The starting design is a 69-residue minibinder against an SprT-like domain-containing protein from Nitrobacteraceae. Its short strand lies along a strand of the target, with two helices resting on the loops nearby.

Target sequence: MATTSKVNRRRARASLDRTKQKHRRVKSRPRIDPIPQSYGPLRHACVRFNNQLFGGKLPPCLVTLQRKRCALGYFAGRRFKSSDGTVVTDEIALNPACFAARGAKRVLSTLAHELVHQWQHHYGKPSRSGYHNSEWAAKMAEIGLIPSHTGRPGGKKTGQRMTHFIKPAGRFDRIADAMIAKGFRLAYVERTTKTQRKVALKKRQSKTRYQCPHCQQNAWAKPAANLVCGDCHEPLVP

Starting binder: DELLDKLDPESEEDREKIFNAAFRRLAVEEHPYVDVDEDEYEELTDEIADFMKENDVIFSEAIEYFKNQ

Backbone model:
């Protein structure tokens, strides 16, 4: 009598436990909230870089995701006013179109690049029209981002159109690696590779004028095209 | 601006000037400080130069077209 009752309770408990697990799996399906998933890590990165690279002196900023041609990101000082008009804040924009191809560390380096502009806006002497001057270049180098108009060694250090590369094992590199090791990631990237493929194909299309050496007829085609003049049977030449 | 309309899309010398003028007008609105996407920078210049050649238009007309895309 007691032995049979113990066996039945064990089977009933096992069955109940399976039912609870199944209901818990269904009940516990996480709600996806992409806003904090996207912006929480970016806010944390701003705080970490401010403390470790800028002495904690930078004001808060509004981080935005902005698709802007030719820009990995940008800084715009005093871009926003609070709705009650009492607060003005800076913008740091990151271009989400590049997140997948660039990866977390490169996107973090763009964030730090724009934080140098914020630092210069509040504490330095920025040039007009978004020019990257020698003061900016020195601060970039100090934090471990090497200015380069090509993003590779040997480029110009100042100018209107600038980017950078990461100094290996420099201050930025070590902080970014630590953040990534602790779980920093870009939670969302843009979906469409078909549109990116079409844009990449158009990037390969630059047209060169080809001319028939006999009749002087022109045609416009990609570099290295094999074209023949239909009238003269002569190859068109660039 | 008048000097910009003399830019020749077939001139290698003018190619850099087209790049810089287009970058200011299409890639940035006012004085935002930009971390540049070099791949898109080449694409922008090629698109503008090709448009100018194919349509026989000056730089300012090309920029007007691209601003309304």
């Amino acid at each position: 009598m007691a032995t049979t009752s113990k066996v039945n309770r064990r089977r009933a408990r096992a069955s109940l436990d399976r039912t609870k697990q199944k209901h818990r799996r269904v009940k516990s399906r996480p709600r996806i909230d992409p806003i904090p998933q996207s912006y929480g890590p970016l806010r944390h990165a701003c705080v970490r870089f401010n403390n470790q690279l800028f002495g904690g002196k930078l004001p808060p900023c509004l981080v935005t995701l902005q698709r802007k041609r030719c820009a990995l990101g940008y800084f715009a000082g005093r871009r926003f006013k609070s709705s009650d008009g009492t607060v003005v804040t800076d913008e740091i924009a990151l271009n989400p179109a590049c997140f997948a191809a660039r990866g977390a560390k490169r996107v973090l380096s763009t964030l730090a690049h724009e934080l140098v502009h914020q630092w210069q806006h509040h504490y330095g002497k920025p040039s007009r029209s978004g020019y990257h001057n020698s003061e900016w270049a020195a601060k970039m180098a100090e934090i471990g981002l090497i200015p380069s108009h090509t993003g590779r060694p040997g480029g110009k250090k100042t100018g209107q159109r600038m980017t950078h590369f990461i100094k290996p094992a420099g201050r930025f590199d070590r902080i970014a690696d630590a953040m990534i090791a602790k779980g920093f990631r870009l939670a969302y990237v843009e979906r469409t590779t078909k549109t990116q493929r079409k844009v990449a194909l158009k990037k390969r299309q630059s047209k060169t004028r080809y001319q028939c050496p006999h009749c002087q007829q022109n045609a416009w085609a990609k570099p290295a095209a094999n074209l023949v003049c239909g009238d003269c049977h002569e190859p068109l030449v660039p | 601006d008048e000097l910009l309309d003399k830019l020749d899309p077939e001139s290698e010398e003018d190619r850099e000037k087209i790049f810089n003028a287009a970058f200011r007008r299409l890639a940035v609105e006012e004085h935002p400080y930009v971390d540049v996407d070099e791949d898109e920078y080449e694409e922008l210049t090629d698109e503008i130069a090709d448009f100018m050649k194919e349509n026989d238009v000056i730089f300012s007309e090309a920029i007007e077209y691209f601003k309304n895309q």

All structures and changes in binding described here are computed by a model that assesses predicted interfaces, and none is measured.

On the binder's strand, D35 makes backbone hydrogen bonds with target L72 and G73 and sits among target T110, H113 and T163, close to the like charge of target E114. Binder Y33, V36 and D37 add backbone bonds to target F75, M162 and C70, respectively. From the helices, binder E16 and Y41 reach target R161, while binder F23, E40, L44 and E47 gather around target R69 and C70.

Each step makes replacements in the parent, the best design so far. Residues belong to the binder unless marked as the target's.

## Step 1

H31→Y/Y41→F/D50→Q leaves predicted affinity essentially unchanged. In the loop, Y31 trades contact with target S129 for target K68, Y74 and R79, hydrogen bonding to the last. F41 still touches target R161 but lacks the hydroxyl to bond with it, and position 50 stays outside the interface. Gains and losses may cancel, and the starting design remains the parent.

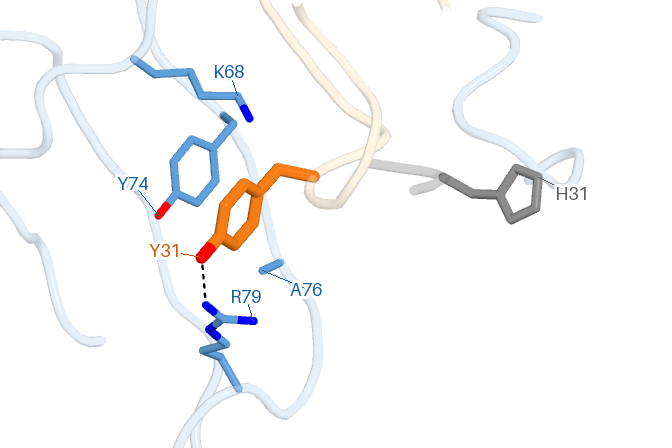
H31→Y by target K68, Y74 and R79, with the old side chain overlaid in gray, the new one in orange and target residues in blue. These views use one predicted model apiece and draw its polar contacts as dashes; the discussion ignores those that don't recur across predictions.

## Step 2

With H31→Y/D37→M/K53→I, the modelled interface deteriorates. D37 lies against target C70 and L72 in the parent, whereas K53 has no lasting contact. Methionine may disturb the loop following the strand, but the variant's placement is too uncertain to tell.

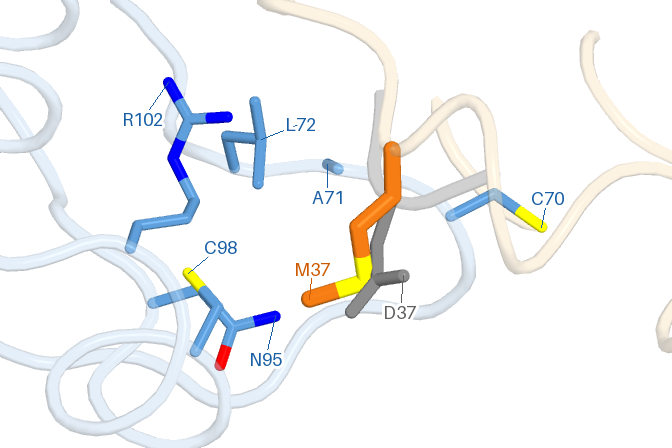
D37→M near target C70, A71 and L72.

## Step 3

D35→I/L44→Q/D46→N decreases predicted affinity, and no reliable binding geometry emerges. Isoleucine cannot make aspartate's hydrogen bonds to target T110 and T163, and glutamine puts a polar group where L44 covers target R69 and C70. Position 46 is off the interface, but the individual effects cannot be separated.

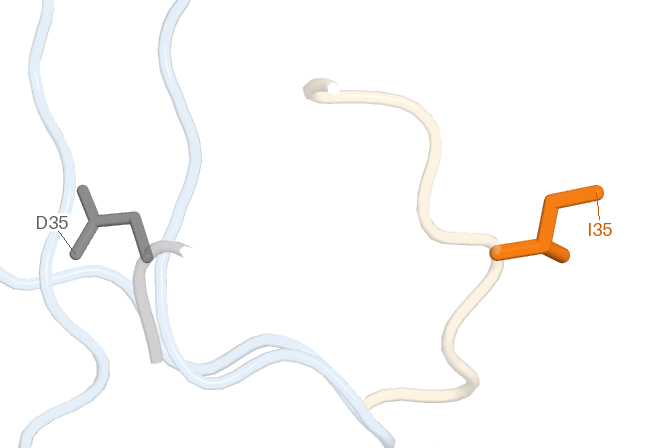
D35→I, with the parent overlaid and no target residue near enough to draw.

## Step 4

After N20→Q/L44→Y/E47→D, predicted affinity decreases. The new contacts are unresolved. N20 only grazes target R161, so the likelier cost lies at target R69, where tyrosine may crowd the space L44 fills and the shorter aspartate may miss E47's salt bridge.

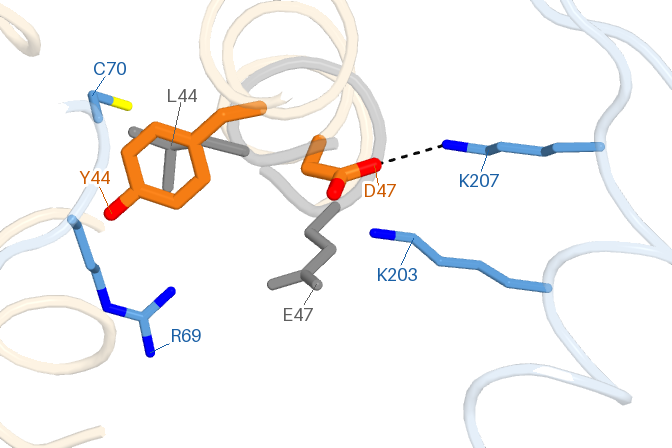
L44→Y/E47→D with target R69 and C70.

## Step 5

E40→K/E43→F/E54→R makes the modelled interface deteriorate sharply, leaving the binder's position in doubt. Of these residues, only E40 is closely engaged, hydrogen bonding to the backbone of target C70. Losing that bond and making this helix more positive near target K68 and R69 could both contribute.

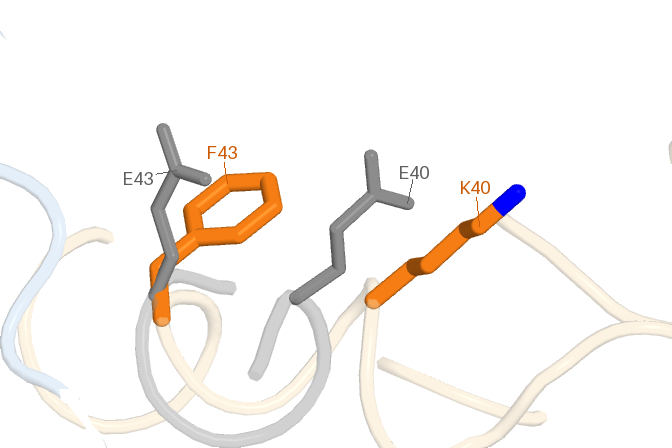
E40→K/E43→F, with the parent overlaid and no target residue in drawing range.

## Step 6

For F23→I/R24→P/E29→R, predicted affinity decreases. The F23 ring that rests on target C70 is removed, and proline, lacking a backbone NH, may break the same helix. Neither explanation can be checked, as the modelled complex is unreliable.

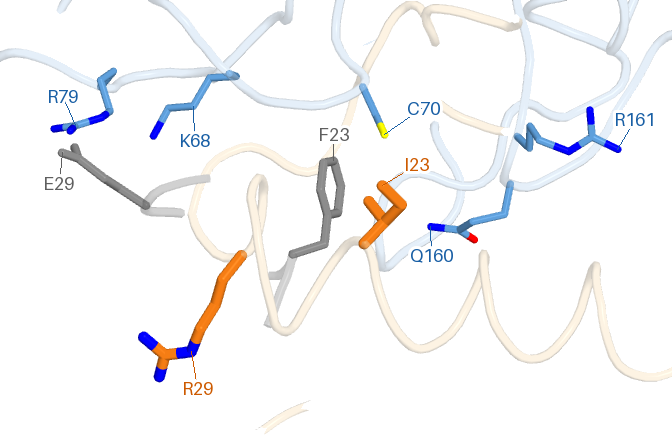
F23→I/E29→R with target K68, C70, R79 and R161.

## Step 7

E10→V/Y33→Q/E40→P brings a large decrease in predicted affinity, with no dependable placement. Glutamine gives up the ring that Y33 sets against target F75, H117 and G130. Proline removes the E40 side-chain bond to target C70 and may distort the helix. E10 has no stable contact to lose.

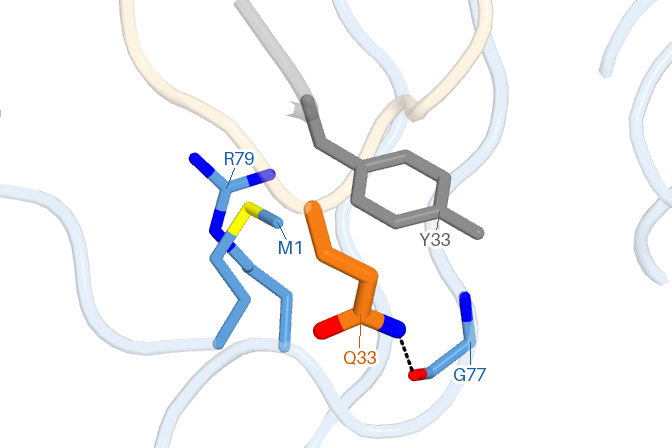
Y33→Q, with the parent overlaid, near target M1, G77 and R79.

## Step 8

Under D35→K/E43→Y/K53→F, the modelled interface deteriorates greatly. Lysine might seem a natural partner for target E114, but its long, charged chain may fit poorly among target L72, T110 and H113. The new geometry is uncertain, and the two peripheral aromatic residues may share the cost.

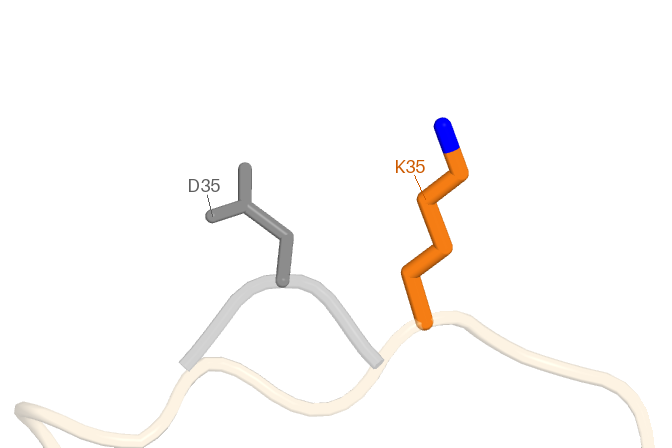
D35→K, with the parent overlaid and no target residue close enough to show.

## Step 9

V36→I/D37→Q/E40→W decreases predicted affinity. In the parent, V36 meets target R161 and M162, while D37 and E40 both hold target C70. Bulky tryptophan plausibly disrupts that hold, although the variant yields no trustworthy contacts.

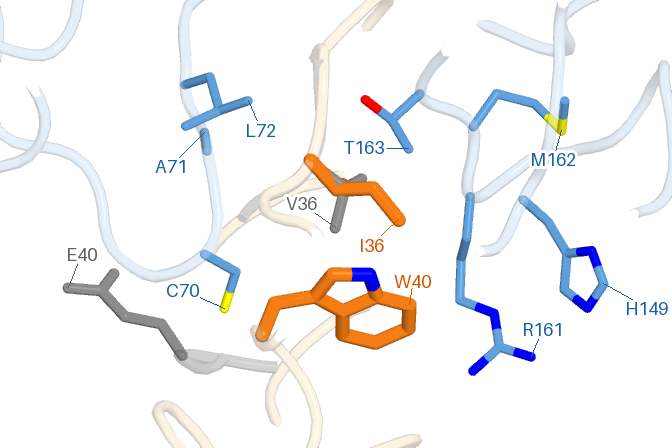
V36→I/E40→W with target C70, R161 and M162.

## Step 10

With E10→Y/R24→H/D35→F, the modelled interface deteriorates and the binder cannot be placed securely. Only position 35 starts with steady target contacts, which suggests that a rigid ring is awkward between target L72, T110 and H113.

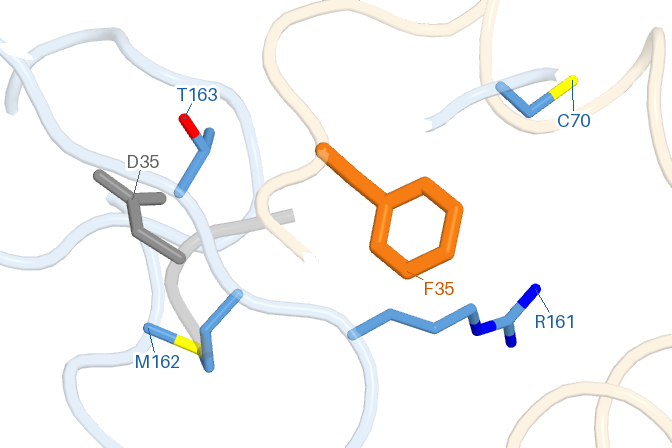
D35→F, with the parent overlaid, near target R161, M162 and T163.

## Step 11

D35→I/V36→I/Y41→M increases predicted affinity, and this variant becomes the parent. I35 keeps the backbone bonds to target L72 and G73 and fits against target T110, H113 and E114 without a repelling charge. I36 touches target R161 but no longer target M162, and M41 turns from target R161 to C70.

Elsewhere, F19 meets target R161 and E30 forms a salt bridge with target K68. The E16 salt bridge disappears, as do the backbone bonds from Y33 and V34 to target F75 and H132. Relief of charge repulsion may outweigh these losses. However, I35 and I36 each appeared in a poorer variant (steps 3 and 9), so the credit belongs to the combination.

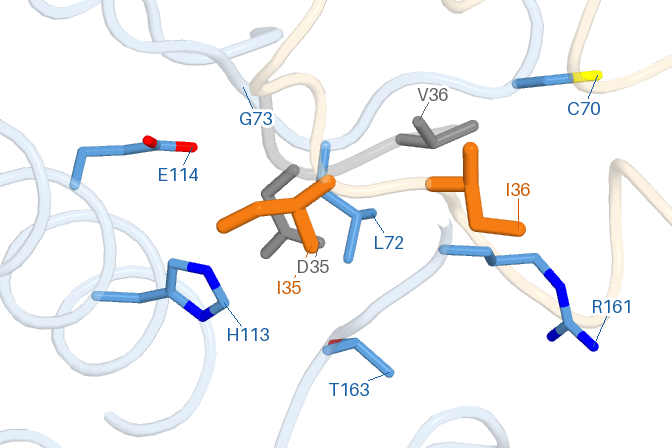
D35→I/V36→I among target L72, G73, H113, E114 and R161.

## Step 12

With L3→E/R15→W/A27→L, the modelled interface improves greatly, and all three replacements pass into the new parent. A27 only brushes target K68, whereas the longer leucine reaches from its helix to target C70. This nonpolar contact is the most visible explanation. Positions 3 and 15 make no lasting contact before or after, though indirect effects are possible.

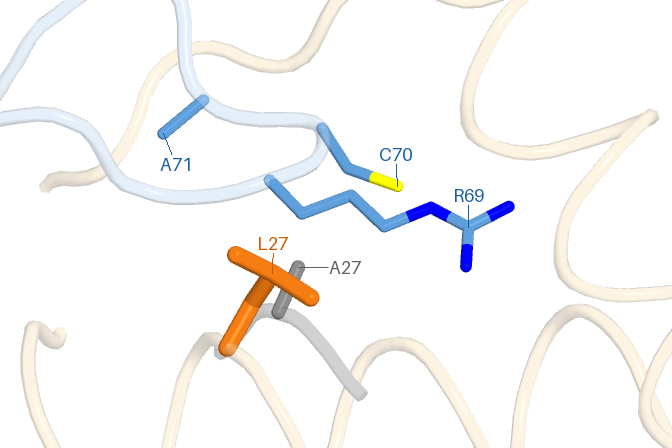
A27→L beside target R69, C70 and A71.

## Step 13

E30→D/M41→V/L44→I decreases predicted affinity steeply and leaves the geometry unresolved. Although chemically mild, these replacements alter reach and shape. Aspartate may fall short of target K68, and the β-branched valine and isoleucine, less suited to helices, may cover target R69 and C70 poorly.

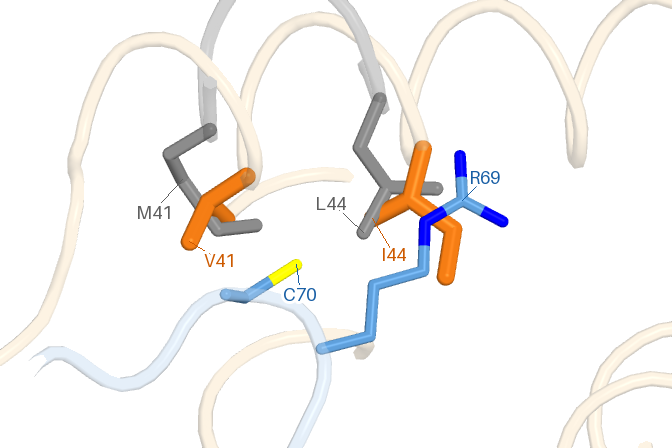
M41→V/L44→I with target R69 and C70.

## Step 14

After F23→Q/L27→V/D39→V, the modelled interface deteriorates markedly and the binder shifts. F23 in this parent lies on target Q160 and R161, and Q23 keeps only the latter. V27 still touches target C70, and position 39 stays out of contact. N20 gains a hydrogen bond to target R161 and D37 settles against target C70, but F19 and I36 leave target R161 and the E30 salt bridge breaks. The larger nonpolar residues at 23 and 27 may therefore help seat the helix.

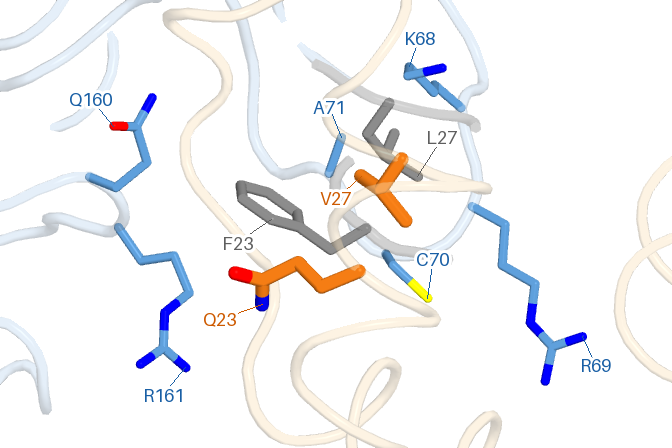
F23→Q/L27→V with target C70, Q160 and R161.

## Step 15

Y33→E/D37→T/L44→F produces a large decrease in predicted affinity, and the new contacts cannot be assigned. Glutamate puts a charge where a ring lay against target F75 and H117, probably a poor exchange. The other replacements may upset the fit of position 37 to target L72 and of position 44 to target R69 and C70.

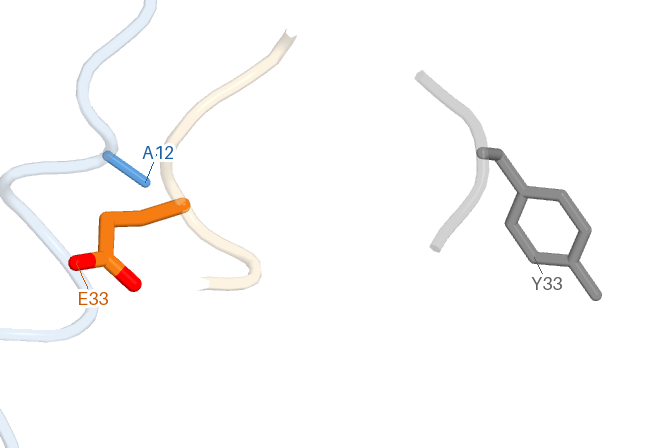
Y33→E, with the parent overlaid, near target A12.

## Step 16

For L27→I/Y33→N/D37→F, the modelled interface deteriorates severely. I27 retains target C70. N33 loses target G130 but still touches target F75 and H117, regaining the backbone bond to the former. F37 keeps its backbone bond and spreads over target C70, A71, L72 and C98. Elsewhere, F23 leaves target Q160, while E12, E16 and E40 gain contacts with target W220, R161 and R69, respectively. These contacts do not explain so large a decline.

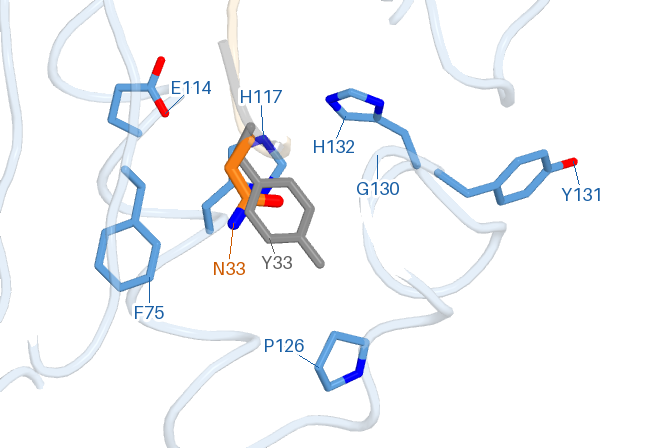
Y33→N among target F75, H117 and G130.

## Step 17

With Y33→E/I35→F/D39→E, predicted affinity decreases strongly, and no binding arrangement is well defined. Position 39 is outside the parent's interface, so the likely causes are loss of the Y33 ring and crowding where I35 fits between target L72, T110 and H113, echoing steps 15 and 10.

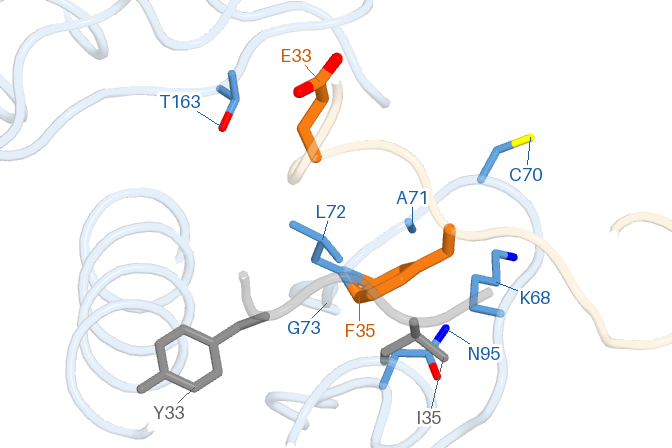
Y33→E/I35→F, with the parent overlaid, near target C70, L72 and G73.

## The resulting design

The best design comes from step 12. It carries L3→E/R15→W/A27→L/D35→I/V36→I/Y41→M, and its confidently modelled interface is much improved over the start.

Final binder: DEELDKLDPESEEDWEKIFNAAFRRLLVEEHPYVIIDEDEMEELTDEIADFMKENDVIFSEAIEYFKNQ

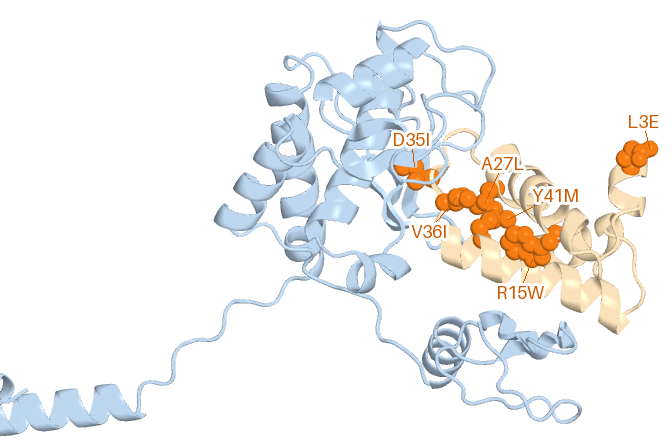
The final complex, with the target in pale blue, the binder in pale orange and the replaced side chains as orange spheres.

The predictions favor a binder whose backbone pairs with target C70, L72 and G73 through positions 35 and 37. They prefer an aromatic Y33 against target F75 and H117 and, in company with I36 and M41, an uncharged I35 beside target E114. Aliphatic L27, M41 and L44 surround target C70, while nonpolar F19, F23 and I36 lie along target R161. Glutamates complete the site: E30, E38 and E47 pair with target K68, R161 and R69, respectively, and E40 bonds to the backbone of target C70.

Because replacements always come in groups, preferences at single positions remain inferences. With that caveat, the predictions argue against polar substitutes for Y33, lysine or phenylalanine at 35, and replacing D37, E40 or L44. They also disfavor shortening the salt-bridging glutamates and putting proline or β-branched residues into the helices where they meet the target.